# Editing a minibinder against a Marinobacterium ankyrin repeat protein

A lone phenylalanine stands out at the site considered here, a mostly helical surface on an ankyrin repeat domain-containing protein from an unclassified Marinobacterium. The binder is a helical minibinder of 63 residues.

Target sequence: MLSKLFKSNIDKLKKALLKEDLKGFREILNRVDPADLSAASTQLIEAAIHESAPDYLESLLQKLQISDTEKLLNYGLLACTTEQPIKTLRVLLREGLNRISNQQINQLSRFIVNNRESDRMALLSLVSQHGCDLNGATEAIVFAIKNEDRELMKFLIESGVRLNEQQLTEASETFQSYASRIVADKTLRDSWL

Starting binder: SEELRRAKRTGAPLLKRIKKAARRGSPRAQRRVENLERAFFAALRSNDVETAKRVIDLMERMQ

In silico complex, binder last:
């Protein structure tokens, strides 16, 4: 009896999500047994991320109050595998992902630069805007040097990522000149404050 | 490293299974698997065992 009812309520949540029935989703979410919701939480959160459904994801996260940063990191990585990750990643950052460690920031940023050719700078900007210290994102600096990506390099330096001069010598002299100017400009600007 | 070889042995068959399943799915499902495949092999190429393990976890959830 209870097992059948549990399955029915969780199935209704999945159905409401896929039918884009947010009101129905929230109504069911408010009456579902908290223990049943907790047991199905990973399944429901991942479904919301795969469907790029930020409002459903937000409702789930606000109800569940997840504090496990490893779990949140996995959800952030999953969001970054989807076609339009910005909205779901923003919800994750607001609802606890912003509390990840420097090591976890490096993992997220490494994943972003290796897998998000068209929107990696926007995603890194979003992470930084939510208070994550990109100083731990050394893999993003390596990527910018290897690809001589001036915009990404400028963004990372201005966001506080420290540049290793040894790494820079591997790039073209023109790129080294550019990066050195950005570092000098930031250093001068910081001294005015 | 031994951990990297173990990750490859675990992840390669799993990737083949989800690719096969995705061929019957939507274009969105196919692109999700393609992104995970790219991430998996990128991690292997860079000897990034930790990221490879996380991508395996993501692939397992696609089943």

All structures and binding outcomes here are computational estimates, and none has been measured. Each round edits the working design, the best binder so far, and is compared with it. The starting binder has no reliably predicted position on the target.

## Round 1: T51M

Modelling T51M suggests poorer binding to the target. The edit replaces a small polar side chain on binder helix 3 with a longer, nonpolar one. Neither version docks convincingly, so contacts cannot explain the result, and the edit is dropped.

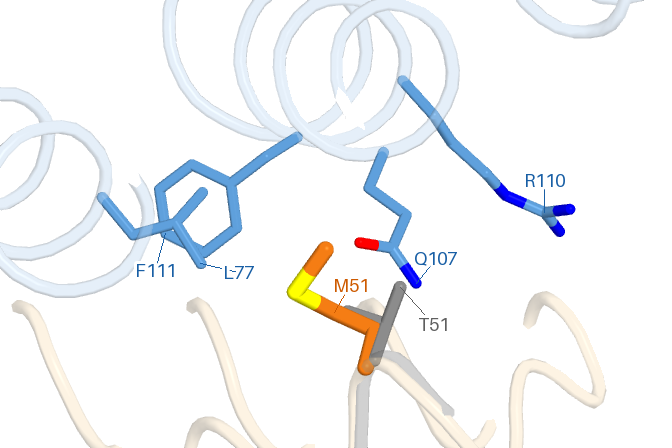
T51M near target L77, Q107, R110 and F111, with the old side chain gray, the new one orange and target residues blue. Only one of the repeated predictions is pictured each time, with dashes for its possible hydrogen bonds; some don't hold up in repeat predictions, and the text doesn't count them.

## Round 2: R32L+T51R+R54E+R61A

The R32L+T51R+R54E+R61A variant is predicted to bind less tightly than the working design. Helices 2 and 3 lose three arginines between them, while gaining one arginine and a glutamate. Less positive charge may suit this glutamate-rich site poorly, but there is no dependable pose to check. The starting binder stays.

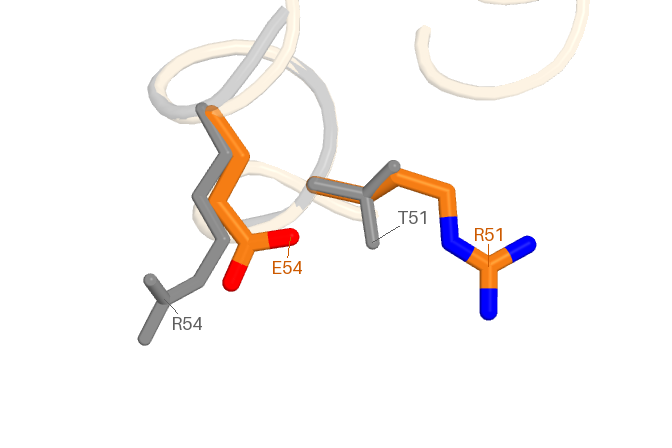
R54E and T51R, with the old binder laid onto the new pose and no target residue near enough to draw.

## Round 3: N35S+L36F+D48P+L58F

With N35S+L36F+D48P+L58F, the modelled association seems to deteriorate. Helices 2 and 3 each gain an aromatic ring, the loop between them gains a proline, and position 35 shrinks. The binder's placement is still uncertain, leaving the cause unknown. None of these edits is kept.

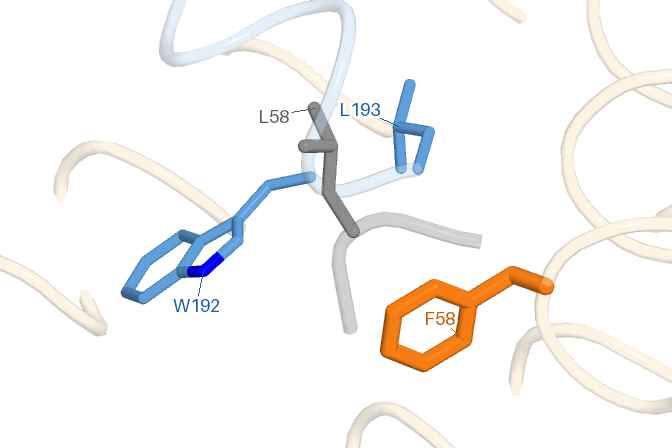
L58F near target W192 and L193, with the old binder laid onto the new pose.

## Round 4: R28K+R61H

When R28K+R61H is introduced, predicted binding is greatly improved, and the binder takes up a defined position. On helix 2, K28 forms a salt bridge with target E51. On helix 3, H61 rests against target T42 and E46 and hydrogen-bonds to the latter.

Both side chains suit carboxylate partners, but so does arginine, so these contacts do not fully explain the gain. Neither edit can be credited alone, and both enter the working design.

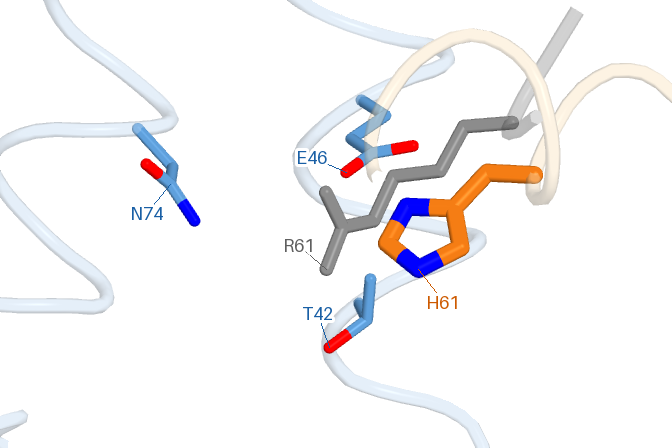
R61H beside target T42, E46 and N74.

## Round 5: K28Y+R54L

The takeaway for K28Y+R54L is that predicted binding deteriorates sharply. In the working design, K28 pairs with target E51. Binder R54 forms a salt bridge with target E70, hydrogen-bonds to N74 and Q107, and lies along L73, N74 and L77. Neither tyrosine nor leucine can form a salt bridge, which may be why the variant has no settled pose. It is discarded.

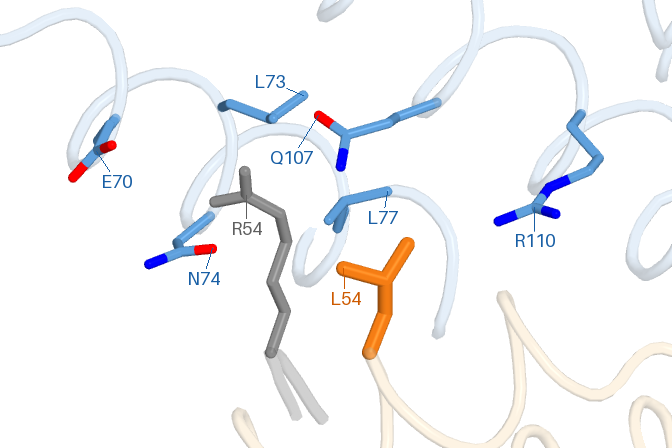
R54L among target E70, L73, N74, L77 and Q107.

## Round 6: N35H+R38Y+A39D+N47E

Modelling N35H+R38Y+A39D+N47E suggests much poorer binding. Beforehand, N35 on helix 2 hydrogen-bonds to the backbone of target T81, R38 grazes target T81 and N115, and A39 sits against target F111. Binder loop residue N47 has no lasting contact.

Placing a charged aspartate against an aromatic ring is one plausible cost, though the variant cannot be placed reliably enough to tell. The working design is unchanged.

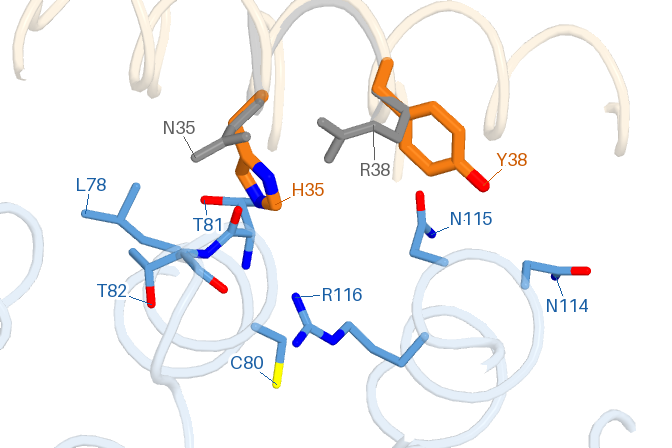
N35H and R38Y near target T81, T82, N114 and N115, with the variant laid onto the earlier pose.

## Round 7: S46A+D48N+E50Y+T51I

The S46A+D48N+E50Y+T51I variant is expected to bind far less tightly than the working design. Binder loop residue D48 starts out in a salt bridge with target R110, and T51 leans on target F111. Binder S46 and E50 only brush target N114 and Q107, respectively. The variant loses its defined pose, perhaps partly because asparagine offers R110 no opposite charge, and is set aside.

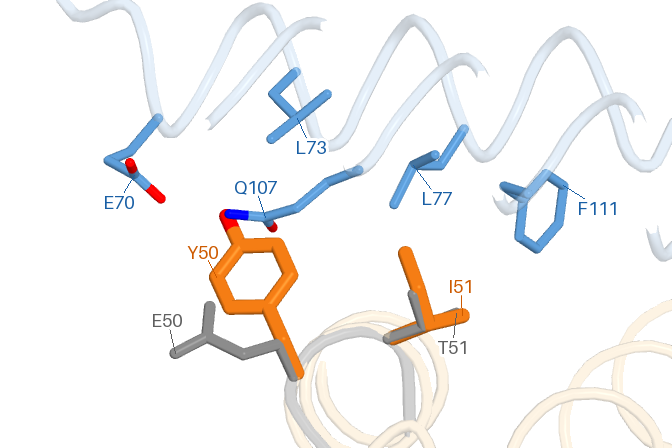
T51I and E50Y near target E70, L77, Q107 and F111, with the variant laid onto the earlier pose.

## Round 8: R54H+L58M

With R54H+L58M, the computed association seems to deteriorate greatly. H54 still touches target E70 and L77 and hydrogen-bonds to E70 and N74, but lacks arginine's salt bridge and its bond to Q107. M58 reaches target L77 as well as L78, the leucine's partner.

Binder D57 also gains a hydrogen bond to target N74 while approaching the like charge of target E46. That repulsion and the lost bridge may outweigh the added packing. Both edits are dropped.

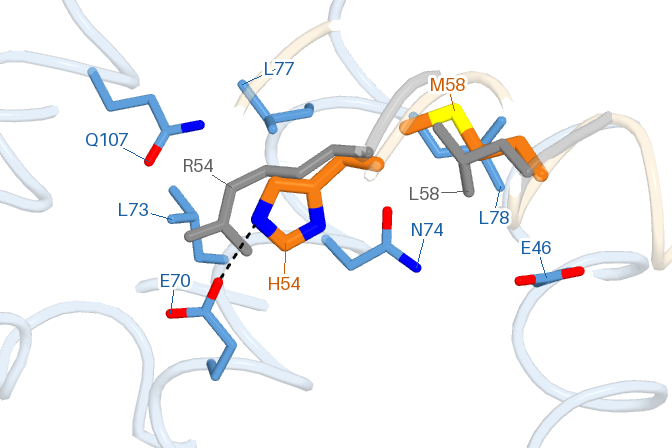
R54H and L58M with target E46, E70, N74, L77, L78 and Q107.

## Round 9: R32Y+R38M+N47D+M62R

When R32Y+R38M+N47D+M62R is introduced, predicted binding is severely weakened and the docking becomes uncertain. Binder R32 has the most to lose, since it lies against target H50 and pairs with E51. R38 and M62 touch the target only lightly, and N47 makes no steady contact. Removing the charge at 32 is a reasonable suspect, though it is not isolated. Nothing carries forward.

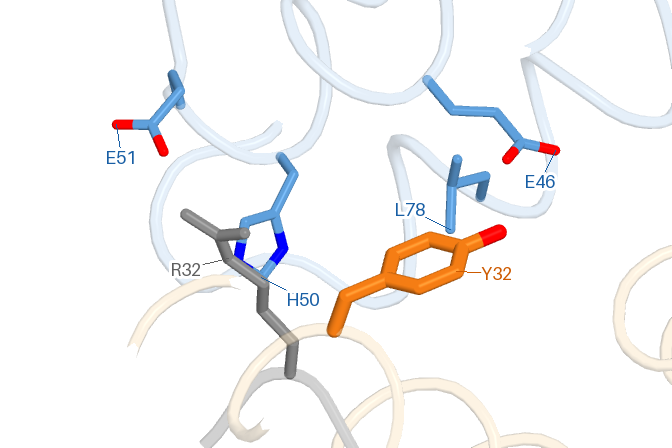
R32Y near target E46, H50, E51 and L78.

## Round 10: L58W

For L58W, the prediction is that binding improves greatly. Leucine on helix 3 meets only target L78, whereas tryptophan spreads over N74, L77, L78 and T81 and hydrogen-bonds to N74. Its broad ring and NH group probably suit this nonpolar patch with polar edges.

Binder L36 also settles against target H50. The gain comes despite the loss of the N35 hydrogen bond to target T81, A39's contact with target F111 and R54's with target L73. W58 joins the working design.

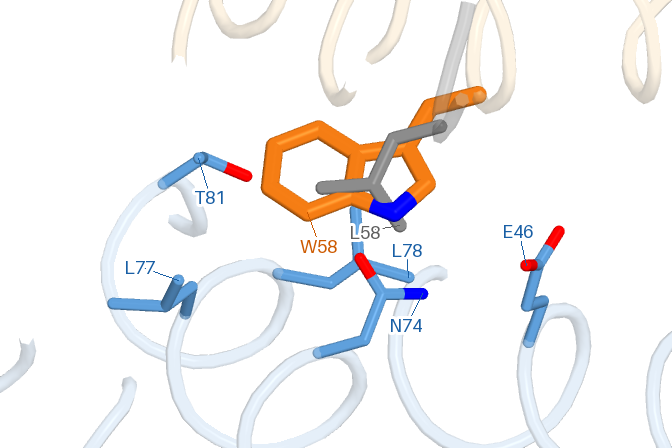
L58W with target N74, L77, L78 and T81.

## Round 11: A42K+K53F+W58F+H61R

Modelling A42K+K53F+W58F+H61R suggests poorer binding. F58 still covers target N74, L77 and L78 but gives up T81 and the hydrogen bond to N74. Position 53 stays off the interface.

Other contacts look favorable. K42 hydrogen-bonds to the backbone of target N115, which alanine only skims, and R61 forms a salt bridge with target E46 in place of histidine's hydrogen bond. The smaller ring at 58 may cost more than these add, but the edits are not separated. The set is rejected.

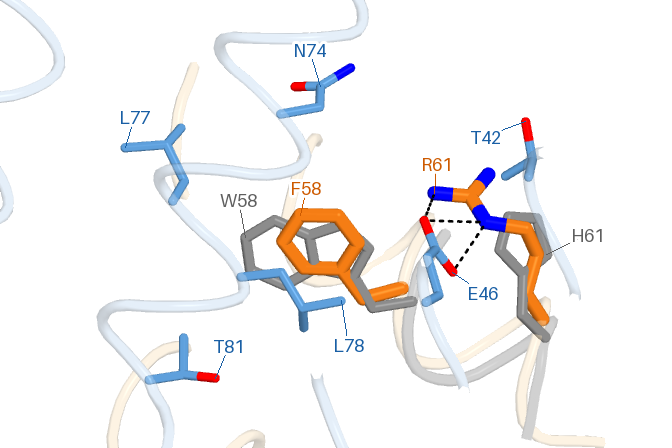
W58F and H61R with target T42, E46, N74, L77, L78 and T81.

## Round 12: A12E+R32W+K53R+R54V

The A12E+R32W+K53R+R54V variant is predicted to bind much less tightly than the working design. W32 contacts target L18, A47, H50 and E51, but exchanges the E51 salt bridge for a hydrogen bond. V54 reaches only target N74, and binder W58 loses its hold on that residue. Positions 12 and 53 remain out of contact. Wider packing apparently cannot replace the arginines' polar links, and the edits are dropped.

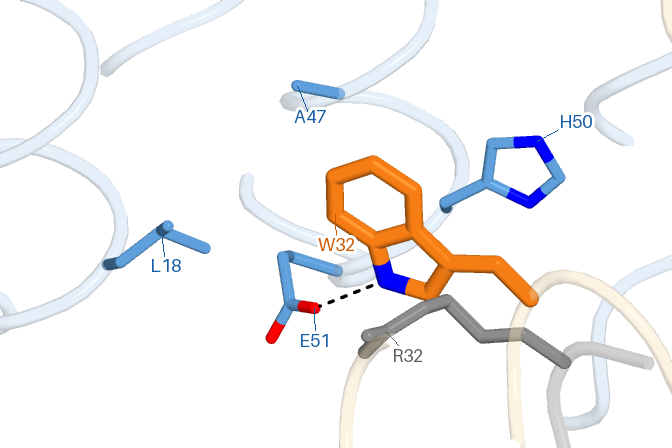
R32W with target L18, A47, H50 and E51.

## Round 13: I18L+K28R+T51M+D57G

With I18L+K28R+T51M+D57G, the modelled association seems to improve. K28 by now only grazes target E20 and E51, while R28 forms salt bridges with both. M51 keeps threonine's contact with target F111 and extends to L77, and binder M62 comes to rest on target H50. Positions 18 and 57 have no steady contact before or after.

Longer reach at 28 and 51 may explain the gain, though no edit is isolated. T51M alone is unfavorable in round 1, so its effect may depend on the surrounding sequence. All four edits carry forward.

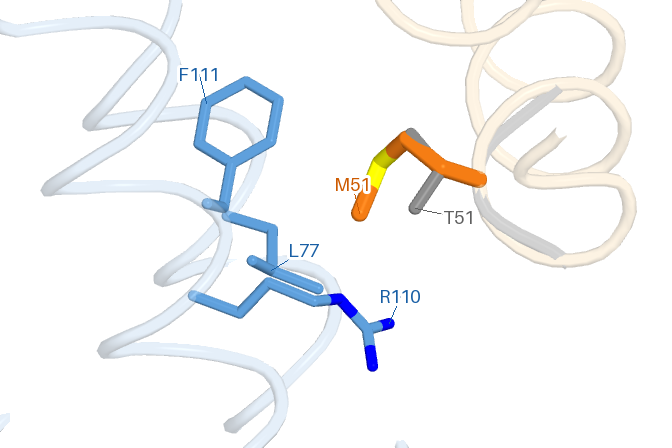
T51M beside target L77, R110 and F111.

## Round 14: R28Y+R31I+D48L+R54Y

When R28Y+R31I+D48L+R54Y is introduced, computed binding is greatly weakened. Every replaced residue forms a salt bridge: R28 with target E20 and E51, R31 with target E83, D48 with target R110, and R54 with target E70. Neutralizing them together probably explains why no clear pose remains. The working design stands.

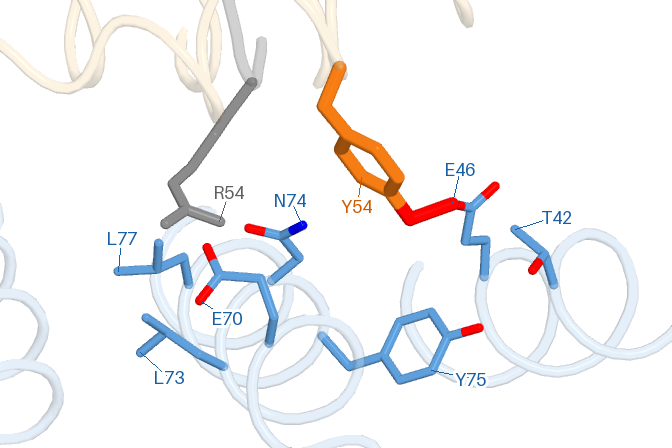
R54Y near target E46, E70, L73, N74 and L77.

## Round 15: R31Y+R32H+W58I+H61K

The takeaway for R31Y+R32H+W58I+H61K is that expected binding deteriorates steeply. The edits remove arginines paired with target E83 and E51, the ring covering target L77 and L78, and the histidine bonded to target E46. Lost charge pairing and reduced packing could both contribute, but the variant has no trustworthy placement to examine. It is not kept.

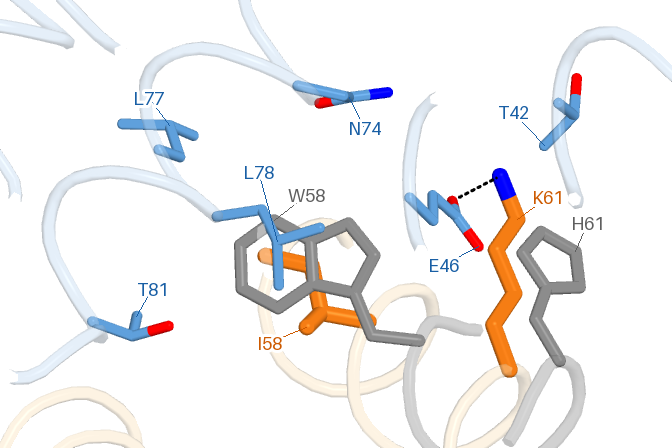
W58I and H61K near target T42, E46, N74, L77, L78 and T81.

## Round 16: L36N

Modelling L36N suggests far poorer binding. Leucine on helix 2 presses against target H50, while asparagine hardly reaches it. Binder M62 also loses H50 and R31 loses its salt bridge with target E83, although R28 gains packing against target E51. The nonpolar leucine therefore seems to help seat other interface residues, and it stays.

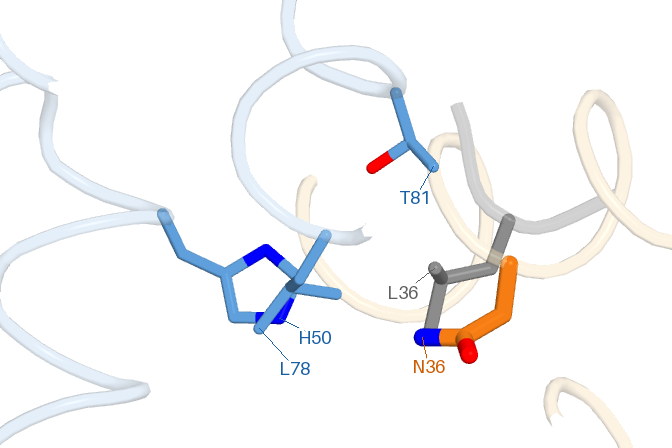
L36N with target H50, L78 and T81.

## Round 17: R28Y+A42Q+R54H+W58Y

The R28Y+A42Q+R54H+W58Y variant is predicted to bind far less tightly than the working design. It gives up arginines that bridge to target E20, E51 and E70, shrinks the ring at 58, and enlarges a residue that just meets target N115. Its pose is unresolved, but the result agrees with earlier sets that replace R54 or W58. The edits are discarded.

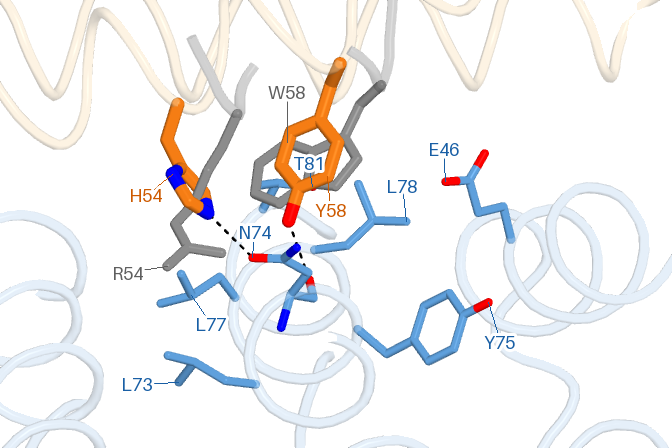
W58Y and R54H near target E46, L73, N74, L77, L78 and T81.

## The final design and what the target wants

The best design is the one from round 13, predicted to bind far better than the start and with a well-defined interface. It carries I18L+T51M+D57G+L58W+R61H, with position 28 back at its original arginine.

Final binder: SEELRRAKRTGAPLLKRLKKAARRGSPRAQRRVENLERAFFAALRSNDVEMAKRVIGWMEHMQ

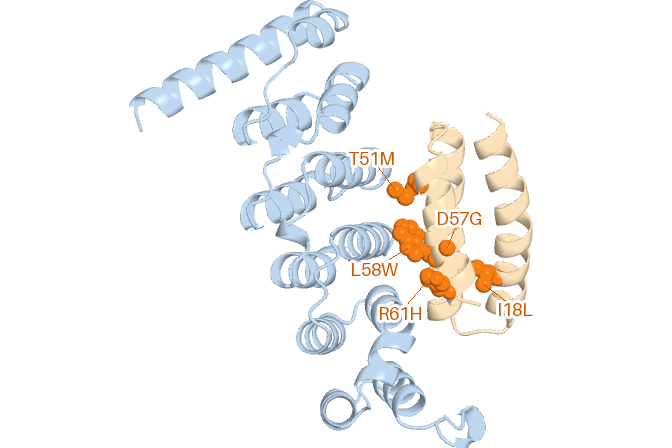
The whole final complex, with the target pale blue, the binder pale orange and side chains that differ from the start as orange spheres.

The predictions favor a nonpolar center ringed by complementary charges. Single edits give the clearest support to binder W58, lying across target N74, L77, L78 and T81, and to binder L36 against target H50. Binder M51 extends this packing to target L77 and F111, and M62 adds to it at H50.

Around that center, the models favor arginines at binder positions 28, 31, 32 and 54, facing target E20, E51, E83 and E70, with R54 also hydrogen-bonding to target N74 and Q107. Binder D48 supplies an acid for target R110, and H61 a hydrogen bond for target E46. These preferences rest on combined edits and are less certain individually.

The predictions argue against a smaller side chain at 58, a polar one at 36, and exchanging salt-bridging residues for neutral ones, even when the replacement touches more of the target.